# Mutations in a nanobody designed against an OmpA family protein

The target was an OmpA family protein from Catalinimonas alkaloidigena, possibly a single domain of it. The site comprised helical, strand and loop residues, and presented aromatic and aliphatic side chains alongside several lysines. The binder was a 121-residue nanobody (VHH). All structures and binding outcomes described here were computed, and none was measured.

Target sequence: MGIFQFVLMVSLWFSGGKQGEAKVPTNRSDAMPIVEFQYGTTDLTEAGEQTLGQLGNYLRDSLDPAHFRFVLYSEISEKELKQDQFLDYKRCKVVIDALKKTGVESDLFMMRDSYVNNSIKASGVMYYVMGE

Starting nanobody sequence: QVQLVESGGGLVQAGGSLRLSCAASGFTIDIYLVAWYRQAPGKEREWVAAIDADDYFTRYADSVKGRFTISRDNAKNTVYLQMNSLKPEDTAVYYCNVHEDDDDGGNDQYWGQGTQVTVSA

Folding the sequences together gives this model.
């Protein structure tokens, strides 16, 4: 039964049935998916690294880049932008470059304007998927 | 050797147009964020526009938005700044700058020597 169960688990994982919440965030009112960065830097937190790893698996396994765009934007404070006016871009670039190294197609990605929030719960790169 | 060369500056009447070029040699510009800055005499250098390597990102200073357009031609290893509706306050030396992706604010940057733009009233 071990080989049969292993094949079932792998099949569910690769068929896009790895979980019901594998769907891309839909702009819920709760916590938005975020790749978290250390304040004022382009360094990922441990949570940010874990999120980025999960995104790499999802994007490679679940999305056809001919039909979808992965949209990124930073949620960032005014203080951070005053220290580095391109920190928002640099963070998005870190995420995109990491995902491209995992085999995600470069044409999948889009950036949008940053969201400036001085009451940040977590500083980093927000993301969502946009369909055709 | 790494080099950036700005060109296309000159004297123009208010309301006129110029197109600046930033040509790179010794490296390929298609992997960097490129920005234009300008510096008027006695003033600090100010940022004008930026474009990234993969066309995910363009951004303009408020003072030039709608009048200036940044673009890139990777085949010519060159970034352009199309400047329309020029005003006397656009008079400055214009510099292009290449930003390397690193994790601090003191990132390695390469600068050109600049090209003079003078807008007469």

Residues were numbered sequentially along each chain, not by an antibody scheme. Every mutation was made in the binder, and each variant was compared with the parent sequence, meaning the best design up to that point.

## 1. Tyr56→Trp

The modeled complex suggested that Tyr56→Trp, in CDR2, loosened binding relative to the parent sequence. Tyrosine had packed against target Ile96, Phe109 and Met111 and hydrogen-bonded to the backbone of target Ser106. Tryptophan retained the Ile96 and Met111 contacts but lost the others. The bulkier ring, lacking a hydroxyl, probably fitted less well, and a new hydrogen bond from binder Asp52 to target Tyr89 did not compensate. Tyr56 was kept.

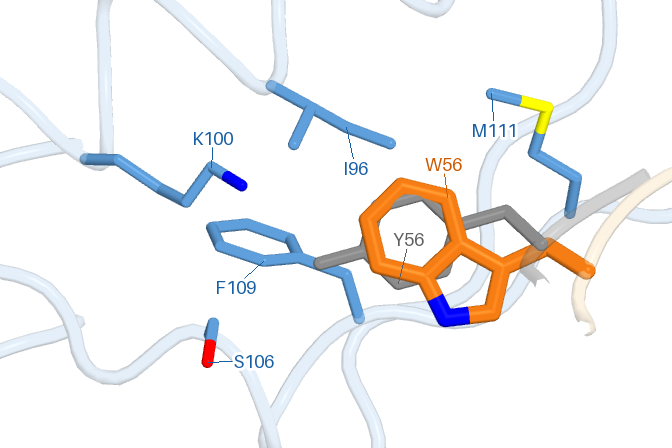
Tyr56→Trp, with the old side chain in gray, the new one in orange, and target Ile96, Lys100, Ser106, Phe109 and Met111 in blue. Throughout, dashed lines are the polar contacts of just the one model drawn; the text counts only contacts that most of the models share.

## 2. Leu33→Met

The predicted affinity conferred by Leu33→Met trailed that of the parent sequence. Both side chains at this CDR1 position lay against target Phe86 and Tyr89, so the contacts did not explain the difference. Flexible, unbranched methionine may have matched the aromatic surface less closely. The mutation was discarded.

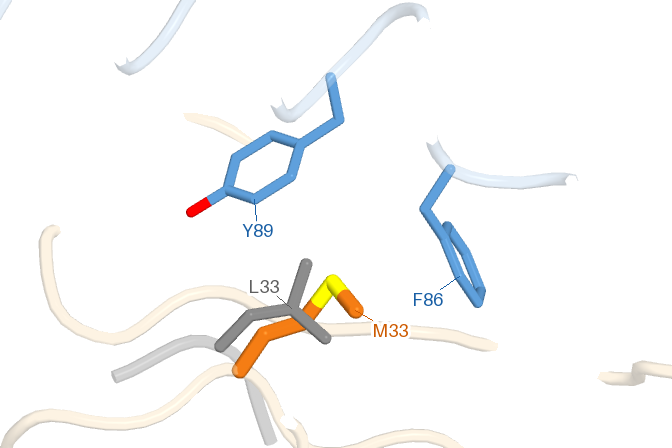
Leu33→Met beside target Phe86 and Tyr89.

## 3. Leu33→Ser

Leu33→Ser was predicted to weaken binding greatly. The variant could not be placed reliably on the target, so its contacts were unknown. A small, polar serine presumably could not replace the hydrophobic surface that leucine had offered to target Phe86 and Tyr89. Leu33 remained.

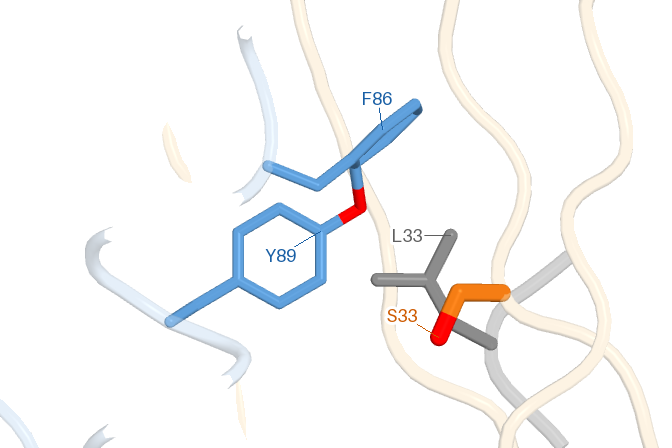
Leu33→Ser with target Phe86 and Tyr89.

## 4. Asp30→Pro

As a result of Asp30→Pro, computed affinity increased. Neither residue at this CDR1 position touched the target consistently. Elsewhere, binder Tyr32 gained a backbone hydrogen bond to target Tyr89 and binder Asp52 also hydrogen-bonded to that tyrosine, while binder His99 lost contact with target Phe86. Proline restricts the backbone and may have acted indirectly, by holding CDR1 in a favorable shape. This variant became the parent sequence.

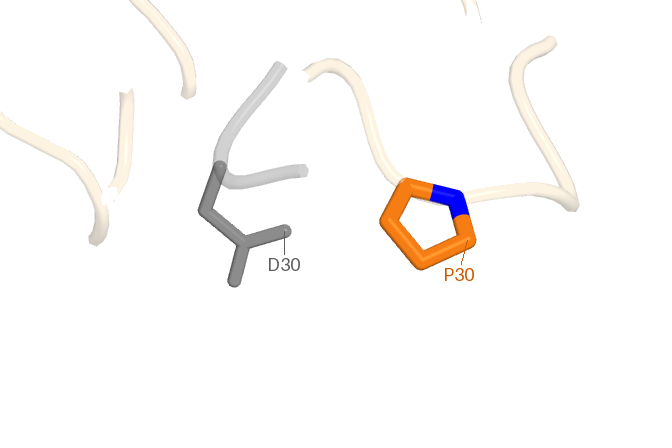
Asp30→Pro, with the old binder superimposed on the new pose and no target residue near enough to be drawn.

## 5. Arg59→Gly

Arg59→Gly was a probable impairment to binding in the model. Arginine, in CDR2, had formed a salt bridge with target Asp88 and a hydrogen bond to the backbone of target Gln85. Glycine, having no side chain, made neither. Binder Asp54 and Tyr56 gained a salt bridge and a packing contact, respectively, with target Lys93, but these apparently did not offset the loss. Arg59 was retained.

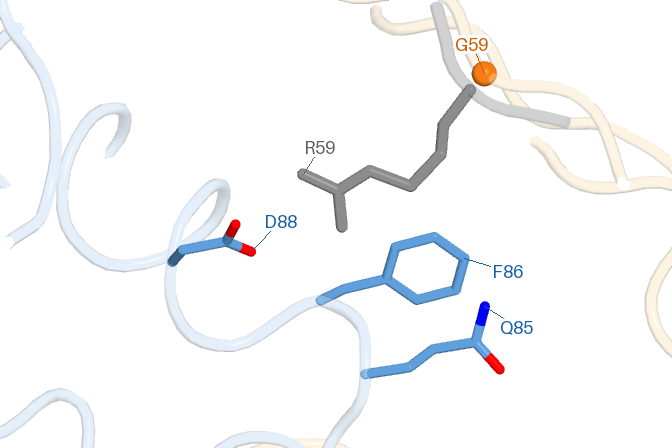
Arg59→Gly near target Gln85, Phe86 and Asp88.

## 6. Phe57→Trp

With Phe57→Trp in place, the binder outperformed the parent sequence in predicted binding. In the parent, this CDR2 phenylalanine rested on target Phe86 and Tyr89. Tryptophan kept those contacts and reached target Met111, probably because its larger ring covered more of the hydrophobic patch. Binder Asp52 also gained packing and a salt bridge with target Lys93, and binder Tyr32 met target Lys90. The mutation was carried forward.

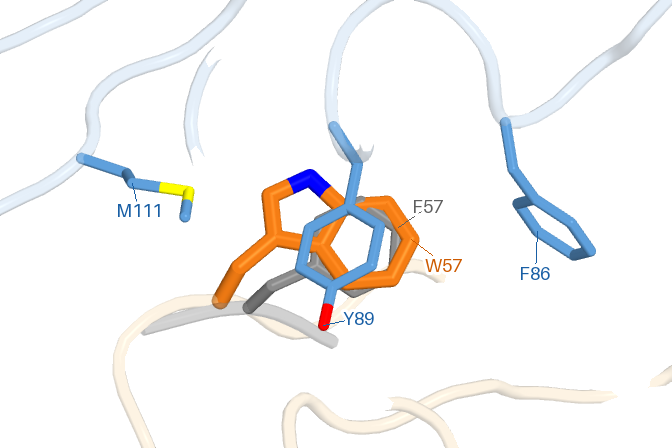
Phe57→Trp against target Phe86, Tyr89 and Met111.

## 7. Asp52→Tyr

Modeling suggested that Asp52→Tyr loosened binding far below that of the parent sequence. The CDR2 aspartate had packed against target Tyr89 and Lys93, hydrogen-bonding to the former and pairing with the charge of the latter. No dependable pose emerged for the variant. Tyrosine removed the negative charge and added considerable bulk, either of which could have disrupted the fit. Asp52 was kept.

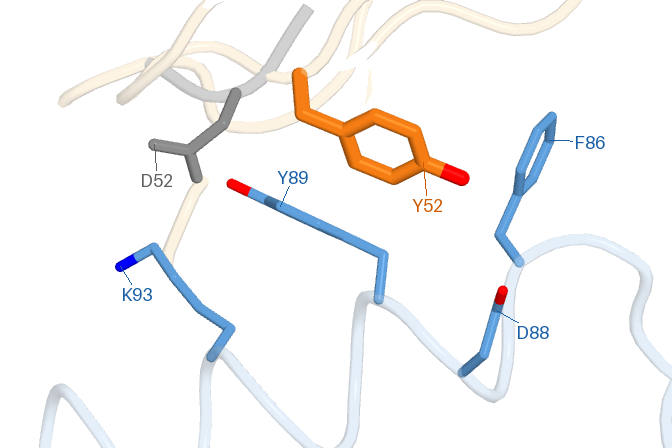
Asp52→Tyr with target Phe86, Asp88, Tyr89 and Lys93.

## 8. Pro30→Lys + Asp54→Glu + Trp57→Leu

The predicted affinity conferred by Pro30→Lys + Asp54→Glu + Trp57→Leu roughly equaled that of the parent sequence. Position 30 still made no stable contact. In CDR2, Glu54 kept the salt bridge to target Lys100, lost the one to Lys93 and approached the like-charged target Asp97. Leu57 touched only target Tyr89, giving up Phe86 and Met111. Binder Asp52 lost its hold on target Lys93 and binder Tyr32 left target Lys90, whereas binder Asp101 gained a salt bridge to Lys93.

The contacts did not explain why these losses cost so little, and the individual effects could not be separated. The parent sequence was unchanged.

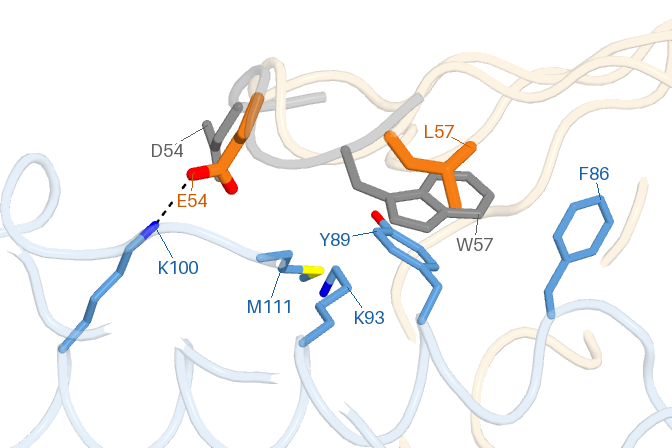
Trp57→Leu and Asp54→Glu with target Phe86, Tyr89, Lys93, Lys100 and Met111.

## 9. Asp102→Tyr

Asp102→Tyr left predicted binding essentially unchanged. The CDR3 aspartate had made no persistent contact, whereas tyrosine packed against target Lys90. Binder Asp101 also no longer lay near the like charge of target Asp97. Both changes looked favorable but apparently contributed little, and the variant was not adopted.

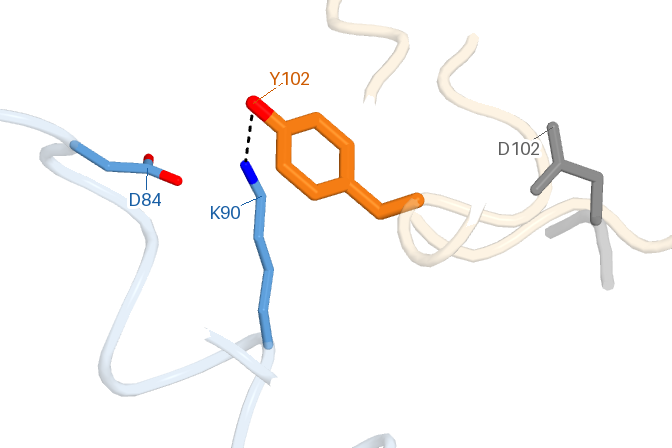
Asp102→Tyr near target Asp84 and Lys90, with the old binder superimposed on the new pose.

## 10. Val34→Leu + Asp102→Tyr + Asn107→Asp

As a result of Val34→Leu + Asp102→Tyr + Asn107→Asp, modeled affinity rose. Position 34, in CDR1, and position 102 made no lasting target contact before or after. In CDR3, Asn107 had only grazed target Lys90, but Asp107 formed a salt bridge with it. Binder Tyr56 gained packing against target Lys100, while binder Tyr32 lost its contact with Lys90.

The new charge pair was a plausible source of the gain, since Asp102→Tyr alone had been neutral, but neither Asn107→Asp nor Val34→Leu was tested separately. All three mutations entered the parent sequence.

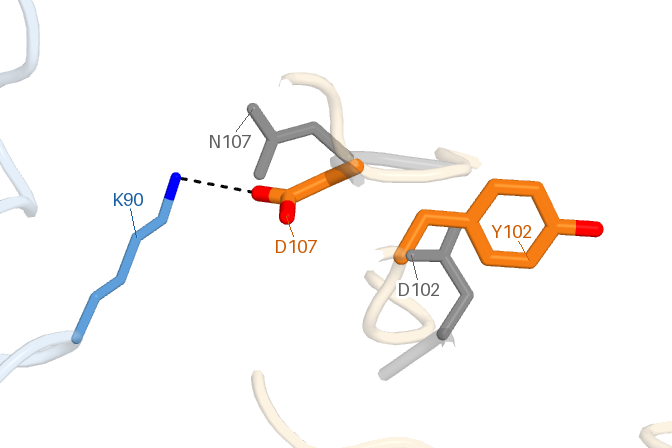
Asn107→Asp and Asp102→Tyr with target Lys90.

## 11. Leu33→Arg + Asp52→Ser + Tyr56→Val

Leu33→Arg + Asp52→Ser + Tyr56→Val was, by prediction, a probable and severe impairment. The model gave no trustworthy placement on the target. Arginine put a charge where leucine had met target Phe86 and Tyr89, and serine removed the charge that had paired with target Lys93. Valine lacked the ring with which Tyr56 had covered target Ile96, Lys100, Phe109 and Met111, as well as the hydroxyl available for hydrogen bonds to Lys100 and Ser106. Any of these could have contributed, and none was kept.

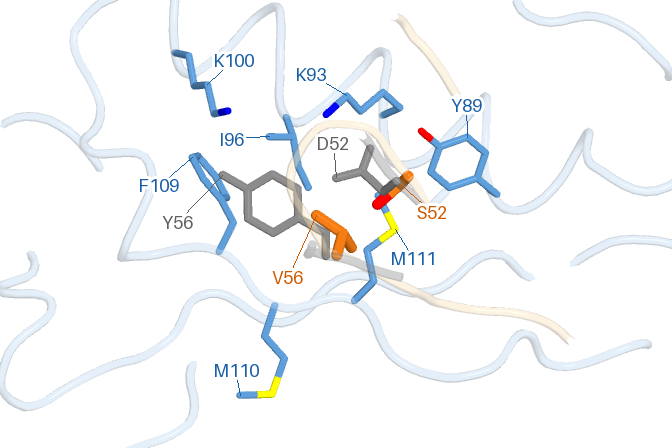
Tyr56→Val and Asp52→Ser, with the variant overlaid on the earlier pose, beside target Tyr89, Lys93, Ile96, Lys100, Phe109, Met110 and Met111.

## 12. Trp57→Phe

With Trp57→Phe in place, the binder was predicted to underperform the parent sequence. Phenylalanine still lay on target Phe86 and Tyr89 but no longer reached Met111. Packing of binder Tyr32 on target Lys93 and of binder Tyr56 on target Lys100 also disappeared. This reversal mirrored variant 6 and supported a preference for tryptophan over phenylalanine, although leucine had been tolerated within variant 8, so size alone was not a sufficient explanation. Trp57 stayed.

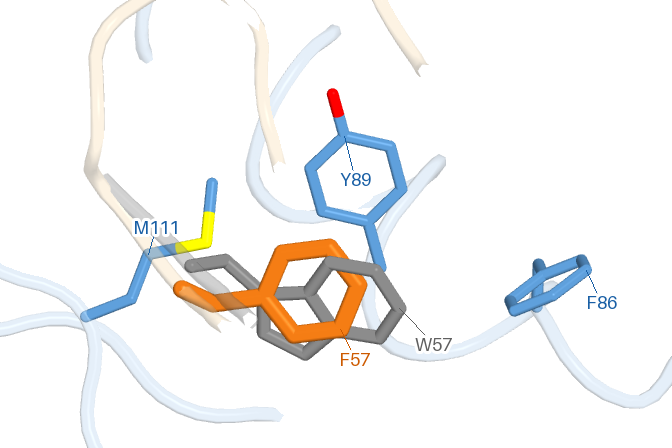
Trp57→Phe against target Phe86, Tyr89 and Met111.

## 13. Asp52→Glu + Asp54→Asn + Tyr56→Phe

The model suggested that Asp52→Glu + Asp54→Asn + Tyr56→Phe loosened binding drastically. The variant's position on the target was too uncertain for contacts to be assigned. Although each mutation was conservative, each altered a polar interaction. Glutamate lengthened the side chain facing target Tyr89 and Lys93, asparagine removed the charge paired with target Lys93 and Lys100, and phenylalanine lacked the hydroxyl directed toward target Lys100 and Ser106. The CDR2 network probably depended on precise geometry and charge, but no single mutation could be blamed. The variant was discarded.

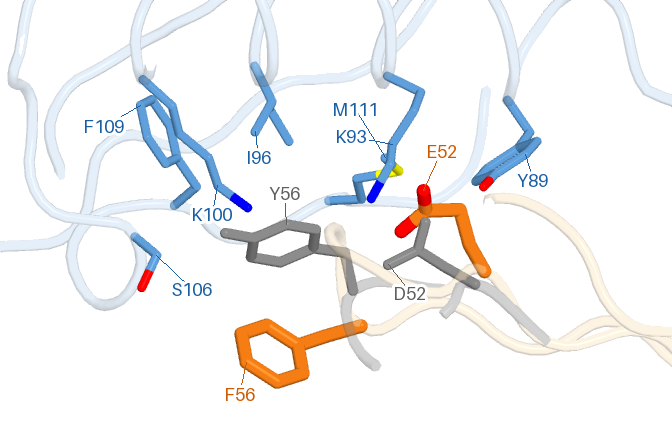
Tyr56→Phe and Asp52→Glu, with the variant overlaid on the earlier pose, beside target Tyr89, Lys93, Ile96, Lys100, Ser106, Phe109 and Met111.

## 14. Leu33→Ile

The computed affinity conferred by Leu33→Ile fell short of that of the parent sequence. Isoleucine kept the contacts with target Phe86 and Tyr89 and added Lys90. Binder Tyr32 and His99 gained packing on target Lys90 and Phe86, respectively, and binder Asp101 paired with target Lys93. However, the binder's framework Trp47 lost Phe86, and its Asp52 lost both the hydrogen bond to Tyr89 and packing on Lys93. Branching closer to the backbone may have shifted the interface, trading valuable contacts for lesser ones. Leu33 was retained.

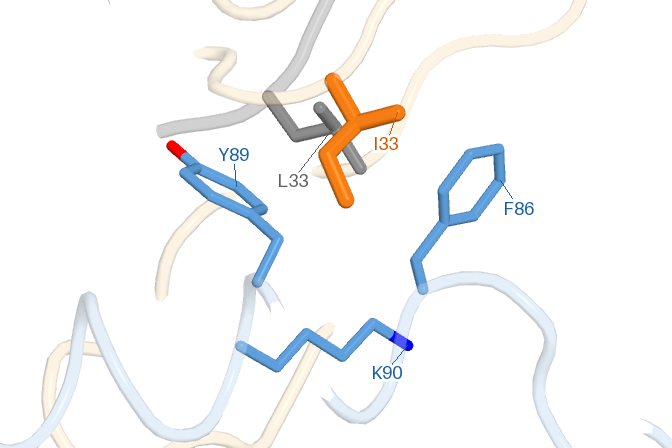
Leu33→Ile beside target Phe86, Tyr89 and Lys90.

## 15. Asp54→Glu

Asp54→Glu was predicted to leave binding about the same. Glutamate preserved the salt bridges with target Lys93 and Lys100, but came close to the negative charge of target Asp97, and binder Tyr56 stopped packing on Lys100. Together with variant 8, this suggested that the position accepted either acidic side chain. The parent sequence kept Asp54.

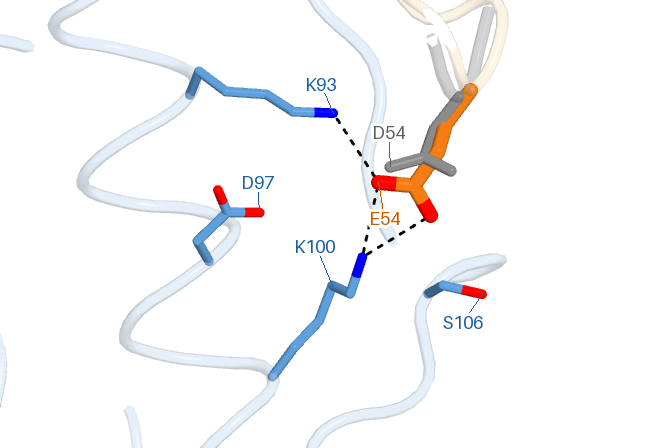
Asp54→Glu with target Lys93, Asp97, Lys100 and Ser106.

## Final design and preferences of the target

The best design was variant 10, which carried Asp30→Pro + Val34→Leu + Phe57→Trp + Asp102→Tyr + Asn107→Asp relative to the start. Its interface was modeled with confidence, and its predicted binding was far better than that of the starting nanobody.

Final nanobody sequence: QVQLVESGGGLVQAGGSLRLSCAASGFTIPIYLLAWYRQAPGKEREWVAAIDADDYWTRYADSVKGRFTISRDNAKNTVYLQMNSLKPEDTAVYYCNVHEDYDDGGDDQYWGQGTQVTVSA

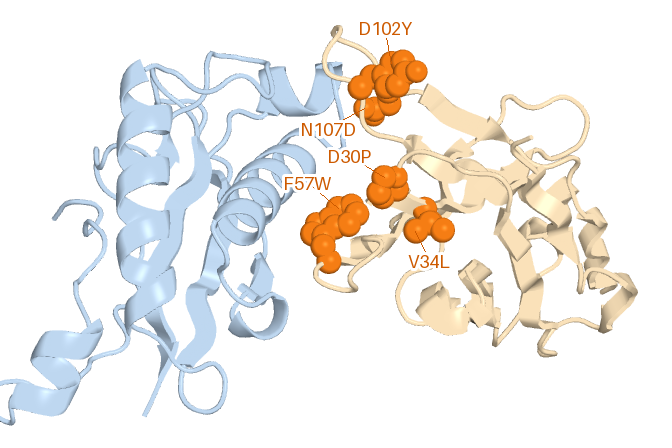
The whole final complex, with the target in pale blue, the binder in pale orange and side chains differing from the start as orange spheres.

The predictions favored closely fitted hydrophobic side chains over target Phe86, Tyr89 and Met111. Leucine was preferred at binder position 33 and tryptophan over phenylalanine at 57, while binder Trp47 and Ala50, which were never varied, also lay on Phe86. Tyrosine suited position 56, combining packing around target Ile96 and Phe109 with hydrogen bonds to target Lys100 and Ser106. Proline was favored over aspartate at position 30, despite making no steady contact.

Around this core, the predictions favored complementary charges: binder Asp52 against target Lys93, an acid at position 54 against target Lys93 and Lys100, and binder Arg59 against target Asp88. Binder Asp107 against target Lys90 was supported only in combination. The models disfavored serine at 33 and even the similarly hydrophobic methionine and isoleucine, along with tyrosine at 52, tryptophan at 56, glycine at 59, and simultaneous changes to the polar groups at 52, 54 and 56.